Interviewer: The target is a sensory histidine-kinase / response regulator from Legionella.

Target sequence: MENNQGKRSSDALENKPDLLNLANFPLLNEQAGLNTANSKSVLAEMLTIMVNDSLPNDLARMKEAHDLNDWESTQNIAHKIKGGAVYLGTVRLKMACQHLEHYWKSGHSELLEPLYQQVITVINDSLEAMNDWLEKHG

Starting binder: DEEEEEEEDEEIREEIRKLLKRFLKIVESSDGGKSEKPKKVLRLITRLLFNYGDSSDTEEFEEEIEEIEELLEELEEELSQ

A model of the two together, with the target as the first chain:
């Protein structure tokens, strides 16, 4: 039985489920997006670009990289998606991408696949939330 | 080196955010944000915001920033009529 150093590793492992639990982060924080855009009209235009162009393209690129088992490219695309999410208030999307990127950079591999699947799920949920916002305010 | 890259990335992001703030100030006093030319400028700035971090070519981003600055000068001139 491994006792002393394993206990510290076990404490770190108990924090790993937090990487896969994003329920506390909103899909779209309107005020955060308004802090960037200053108006709903500008925010709508920025969200339109994200929904119709940027995020669908990045989703396809990320799936292609993942299909090739190219984790470096996969997380690079997550990094790019995170950059836009910061400005628009898509907080859950930012966190999903950040968790995948940072986990890959840590050199561990056990959670790469579930973290990737989380990003895919959150991308689709975020697209729905942004489209719902645009229908209401656009 | 990673710490230095993150600091440089933050500086470039702030420059791009300043372009957006300048755009917002230019269209604040008009309906310019709803017409086609201001929408095109906003689209360029927005794509720059979304694409930063995907490219390691800082020279390319600097050229895009200069192009957008020129467009902002033109827009400001046109909307100041």
């Amino acid at each position: 039985m491994e006792n002393n150093q394993g206990k510290r590793s076990s404490d770190a492992l108990e924090n790993k489920p937090d990487l896969l639990n994003l329920a506390n982060f909103p899909l779209l924080n309107e005020q955060a997006g308004l802090n960037t855009a200053n108006s709903k009209s500008v925010l709508a235009e920025m969200l339109t670009i994200m929904v119709n162009d940027s995020l669908p393209n990045d989703l396809a690129r990320m799936k292609e990289a993942h299909d090739l088992n190219d984790w470096e490219s996969t997380q690079n695309i997550a990094h790019k998606i995170k950059g836009g999410a910061v400005y628009l208030g898509t907080v859950r999307l930012k966190m999903a991408c950040q968790h995948l990127e940072h986990y890959w950079k840590s050199g561990h591999s056990e959670l790469l696949e579930p973290l990737y699947q989380q990003v895919i799920t959150v991308i689709n949920d975020s697209l729905e939330a942004m489209n719902d916002w645009l229908e209401k305010h656009g | 080196d990673e710490e230095e890259e993150e600091e440089e990335d933050e500086e470039i992001r702030e420059e791009i955010r300043k372009l957006l703030k300048r755009f917002l100030k230019i269209v604040e006093s008009s309906d310019g944000g709803k017409s086609e030319k201001p929408k095109k400028v906003l689209r360029l700035i927005t794509r720059l915001l979304f694409n930063y971090g995907d490219s390691s070519d800082t020279e390319e981003f600097e050229e895009e920033i200069e192009e957008i600055e020129e467009l902002l000068e033109e827009l400001e001139e046109e909307l100041s009529q």

Designer: All structures and binding effects here are computational predictions, with no experimental measurements behind them.

Interviewer: What happens in the first trial, with binder mutations K34S, L42H, R47V and N51Q?

Designer: Predicted binding is greatly reduced. In the binder's second helix, His42 hydrogen-bonds to target Glu45 but gives up leucine's contact with target Val42. Val47 cannot keep arginine's salt bridge to target Asp53, and Gln51 loses the hydrogen bond to target Lys80. Ser34, in a loop, sits clear of the target. No single loss can take the blame.

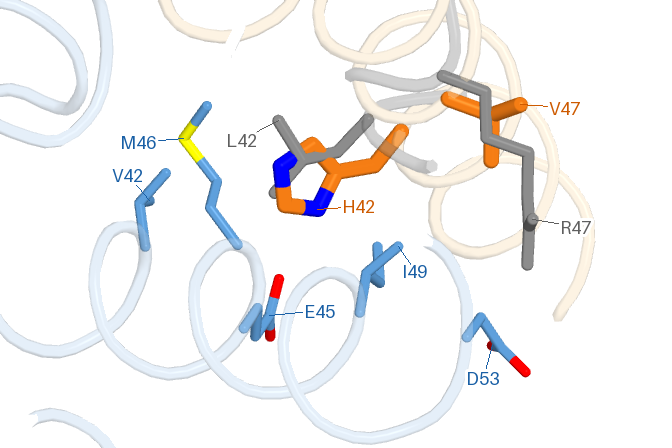
L42H and R47V near target Val42, Glu45 and Asp53, with old side chains gray, new ones orange and target residues blue. Dashes in these pictures mark polar contacts in a single prediction; only those that persist from model to model count as bonds in the text.

Interviewer: What about R17M and K34L?

Designer: They improve predicted binding, and both carry forward. Met17, in the first helix, rests against target Tyr87 as arginine did. Leu34 brushes target Ser41, like the lysine, and also Val42. Uncharged, greasy side chains may suit these spots, though the contacts change little and neither mutation is tested alone.

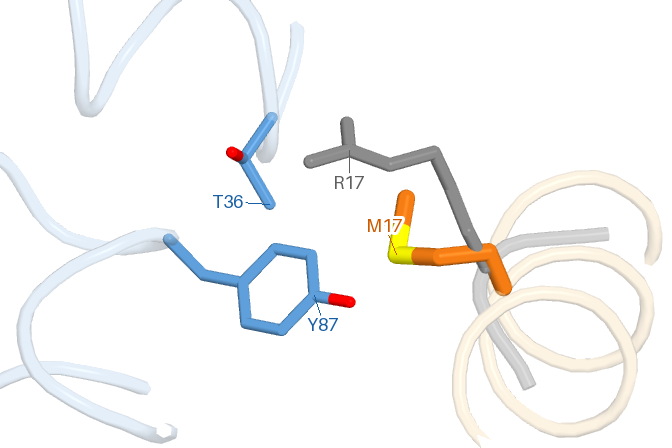
R17M with target Thr36 and Tyr87.

Interviewer: Next come L20N, L34M, L42H and F50L.

Designer: Predicted binding is reduced. Leu50 retains much of phenylalanine's nonpolar contact but loses target Ile49 and the backbone hydrogen bond to target Lys80. His42 trades target Val42 and Glu45 for Met46, and binder Arg43 loses its salt bridge to that glutamate. Asn20 hydrogen-bonds to the target's Thr36 backbone and Met34 reaches Glu45, apparently without making up the difference.

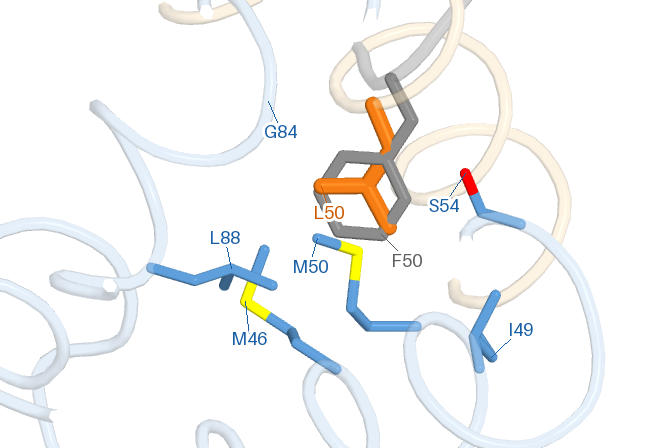
F50L among target Ile49, Met50, Gly84 and Leu88.

Interviewer: How do M17Q, K39R, T46I and F50W fare?

Designer: This set leaves predicted binding greatly reduced. Gln17 adds a hydrogen bond to target Tyr87, Arg39 adds a salt bridge to target Glu45, and Ile46 keeps threonine's partners, target Met46 and Ile49. Trp50, however, loses the same Ile49 and Lys80 interactions as leucine did. That suggests phenylalanine fits particularly well, although the other mutations could contribute.

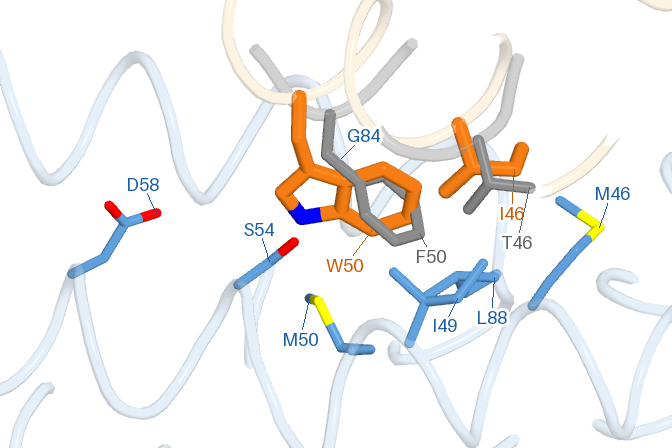
F50W and T46I with target Met46, Ile49, Met50 and Leu88.

Interviewer: And E2K alone?

Designer: Predicted binding is essentially unchanged, so Glu2 stays. Reversing this charge near the binder's tip removes a salt bridge to target Lys105, leaving only glancing contact there and with target Trp104. That peripheral pairing seems to matter little.

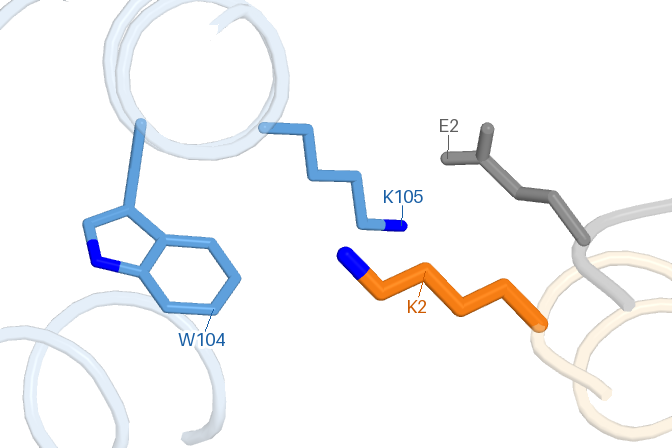
E2K beside target Trp104 and Lys105.

Interviewer: What does Y52I do?

Designer: It improves predicted binding and joins the best design so far. Tyr52, in the second helix, lay against target Gly83, whereas isoleucine makes no lasting contact. A few other contacts disappear too, so the contacts don't explain the gain. Perhaps the smaller side chain lets the helix settle more comfortably.

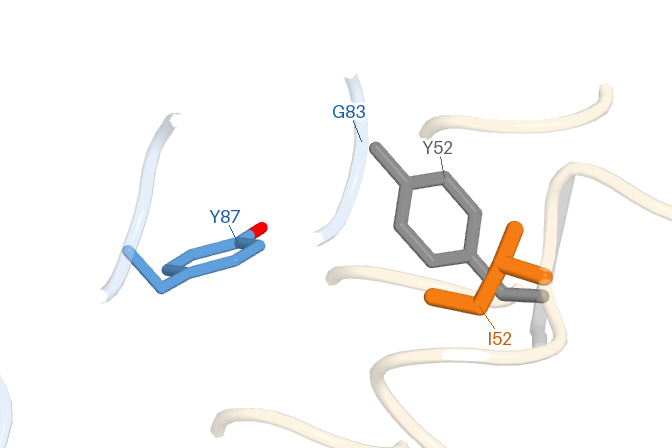
Y52I near target Gly83 and Tyr87.

Interviewer: Suppose we add L49M and N51G.

Designer: Then predicted binding is reduced. Met49 keeps leucine's contact with target Tyr87 and also reaches target Met46, while Gly51 gives up asparagine's hydrogen bond to target Lys80. Methionine is more flexible than leucine, and glycine tends to loosen helices, so either could carry a cost.

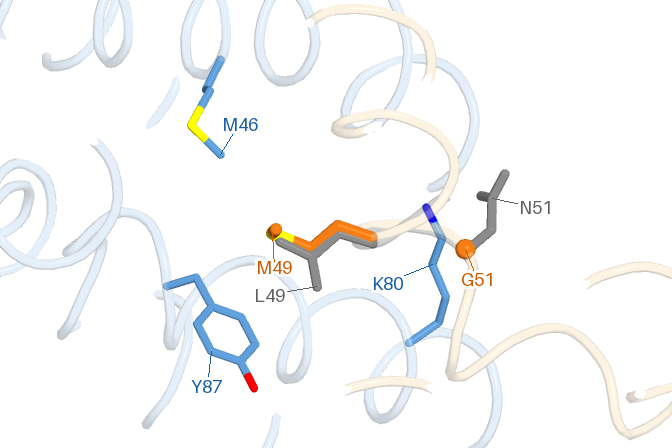
L49M and N51G with target Met46, Lys80 and Tyr87.

Interviewer: What if N51G comes with R47L instead?

Designer: With that pair, predicted binding is about unchanged, and neither is kept. Leu47 still leans on target Ile49 but loses the salt bridge to target Asp53, which binder Arg43 takes over by leaving Glu45. The Lys80 hydrogen bond is again absent. Since Gly51 is tolerated here, Met49 looks the likelier problem in the previous trial.

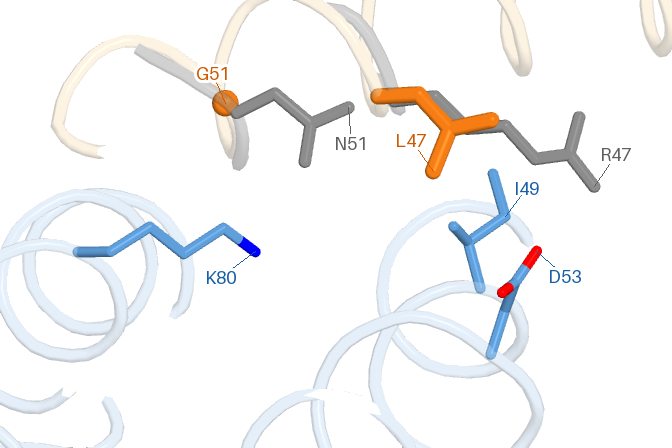
R47L and N51G with target Ile49, Asp53 and Lys80.

Interviewer: Where do F23Y, L34F, N51K and D54Q lead?

Designer: To reduced predicted binding. Tyr23 and Phe34 both lose touch with target Val42. Lys51 replaces a hydrogen bond to target Lys80 with a like charge nearby, and Gln54 drops the salt bridge to target Arg61. Binder Arg43 also loses target Glu45. Thinner cover over Val42 and charge repulsion are both plausible causes.

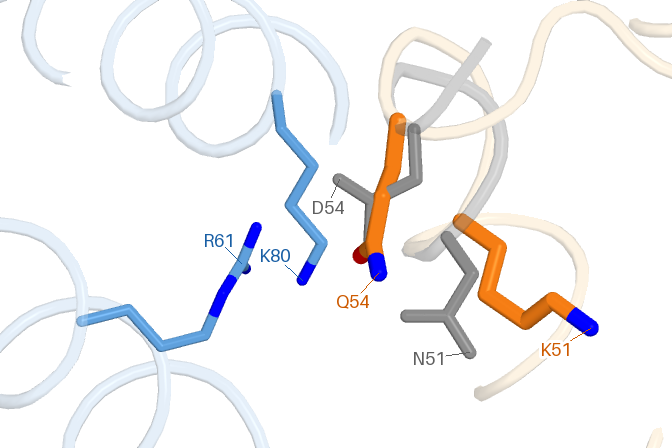
D54Q and N51K near target Arg61 and Lys80.

Interviewer: How about E10A?

Designer: Predicted binding stays essentially unchanged, and the mutation is left out. Neither glutamate nor alanine at this first-helix position holds a contact with the target, which fits the lack of effect.

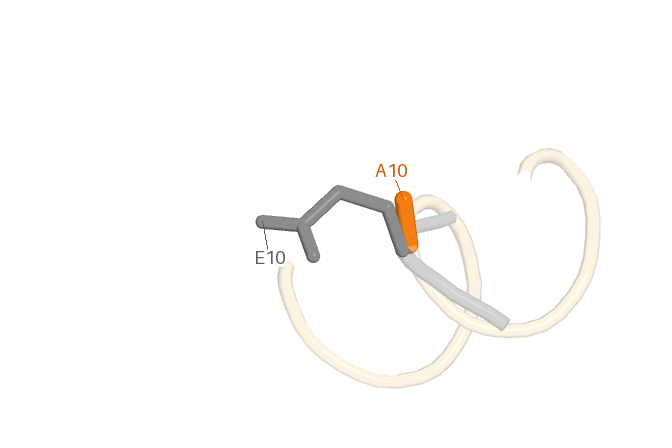
E10A, with no target residue close enough to draw.

Interviewer: The next trial combines D9E, S29A, S30N and D54G.

Designer: Predicted binding is improved, and all four enter the best design so far. Asp9 only grazed target His79, but the longer Glu9 lies against it and forms a hydrogen bond. Positions 29 and 30 stay off the target. Gly54, in a loop, gives up the salt bridge to target Arg61 and most contact with Lys80. Glutamate's reach is an appealing explanation, but it isn't isolated.

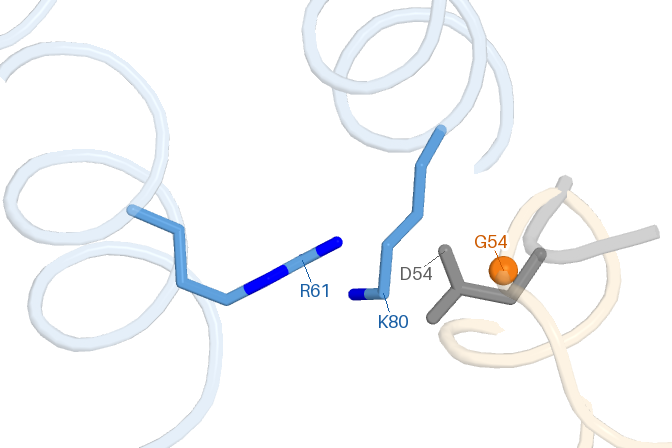
D54G near target Arg61 and Lys80.

Interviewer: What follows from E2L, L24K, L42M and R43Y?

Designer: A large reduction in predicted binding. Lys24 hydrogen-bonds to the target's Thr36 backbone but abandons Val42, which binder Leu34 also loses. Tyr43 swaps the salt bridge to target Glu45 for a hydrogen bond to Asp53. Met42 keeps leucine's partners and adds target Met46, while Leu2 remains uninvolved. Putting a charge beside a nonpolar patch, and uncovering it, may be costly.

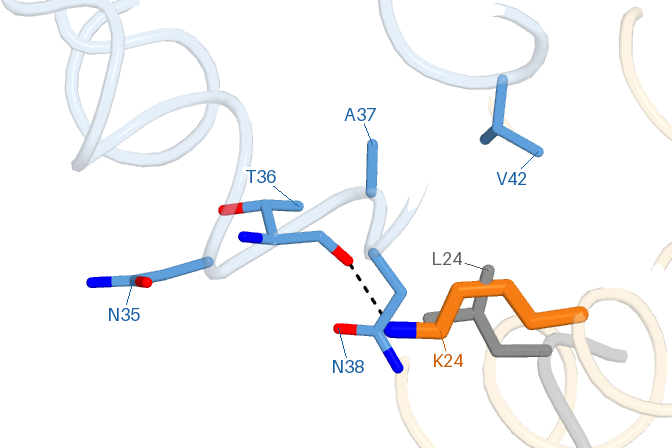
L24K with target Thr36, Ala37, Asn38 and Val42.

Interviewer: And E6D, R13I, R47F and L49V?

Designer: They leave predicted binding about unchanged and are not adopted. Ile13 and Val49 both maintain contact with target Tyr87, so that ring seems to accept different partners. Asp6, like the glutamate, is off the interface. Phe47 loses target Ile49 and Asp53, again suggesting that binder Arg47 is dispensable.

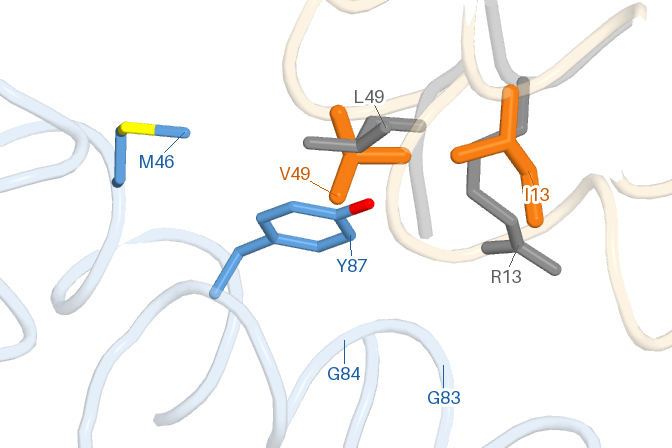
L49V and R13I near target Gly83, Gly84 and Tyr87.

Interviewer: What about two aromatic substitutions, L34Y and T46F?

Designer: Predicted binding is greatly reduced. Tyr34 touches target Ser41 and Val42, just as leucine did. Phe46 keeps target Met46 but shifts from Ile49 toward Val42 and Glu45, and binder Leu24 loses target Ala37. A ring may be too bulky for threonine's place in the middle of the interface, though tyrosine could share the blame.

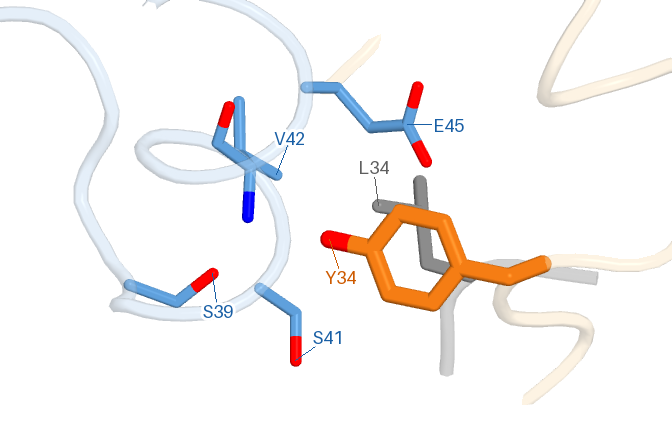
L34Y beside target Ser41, Val42 and Glu45.

Interviewer: How does the design respond to M17Q, E36P, R47L and I65V?

Designer: Predicted binding is essentially unchanged, so none carries forward. Gln17 stays against target Tyr87 and adds a hydrogen bond, making it an unlikely cause of the fourth trial's drop. Leu47 keeps target Ile49, while binder Arg43 again moves from target Glu45 to cover the vacated Asp53. Positions 36 and 65 don't engage the target before or after.

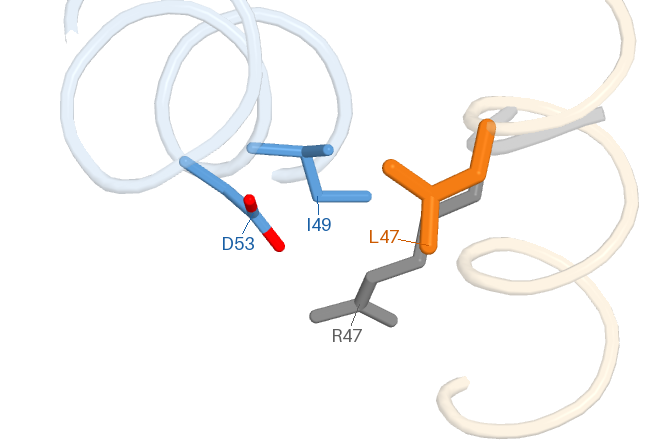
R47L with target Ile49 and Asp53.

Interviewer: And F23Y, E28L, T46F and N51D?

Designer: Here predicted binding is greatly reduced. Positions 23 and 28 remain away from the target, and Asp51 only skims target Lys80, like the asparagine. Phe46 again leaves target Ile49 for Val42, and binder Arg47 loses Ile49 as well. Both trials containing T46F show large drops, which points toward the ring without proving it.

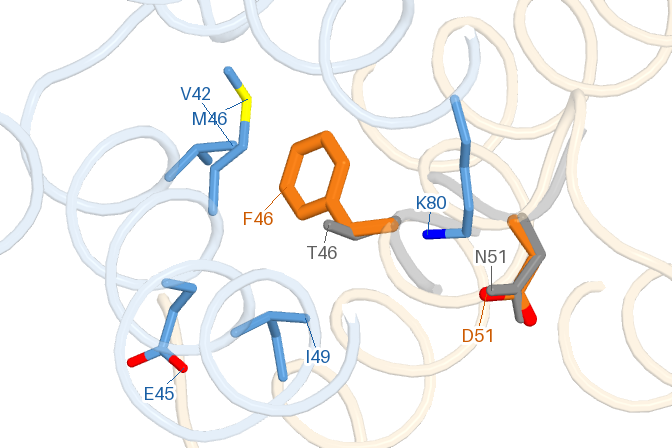
T46F and N51D with target Val42, Met46, Ile49 and Lys80.

Interviewer: Which design is best overall?

Designer: The one from the eleventh trial, carrying D9E, R17M, S29A, S30N, K34L, Y52I and D54G. Its predicted binding is greatly improved over the start, and its interface is modelled with confidence.

Final binder: DEEEEEEEEEEIREEIMKLLKRFLKIVEANDGGLSEKPKKVLRLITRLLFNIGGSSDTEEFEEEIEEIEELLEELEEELSQ

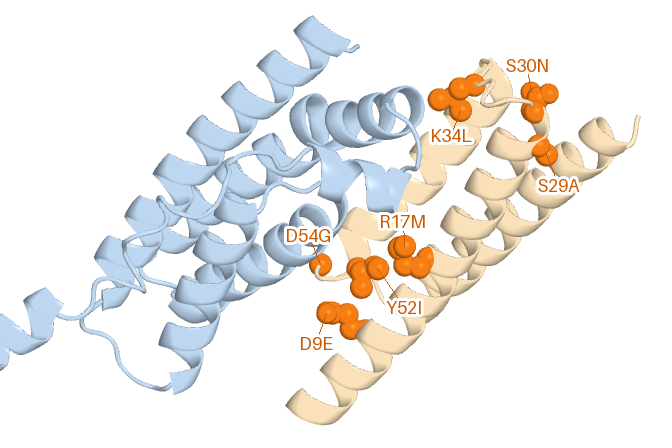
The final complex, with the target pale blue, the binder pale orange and side chains that differ from the start as orange spheres.

Interviewer: So what does this target want from a binder?

Designer: The predictions favor a closely fitted, mostly nonpolar face. Binder Phe50 covers target Ile49, Met50, Gly84 and Leu88, with compact Thr46 against target Met46 and Ile49. Leucines at binder positions 24, 34 and 42 surround target Val42. Binder Arg13, Met17 and Leu49 meet target Tyr87, where some variation is tolerated.

Around that core, the favored design pairs binder Glu9 with target His79, and binder Lys39 and Arg43 with target Glu45. The salt bridges from binder positions 2, 47 and 54 appear expendable, and isoleucine is preferred to tyrosine at 52.

The predictions argue against aromatic rings at binder positions 34 and 46, replacing Phe50 or Leu42, and a charge at 24, although all those warnings come from combined mutations. Extra hydrogen bonds appear in several designs with reduced predicted binding, so they seem a poor trade for nonpolar fit.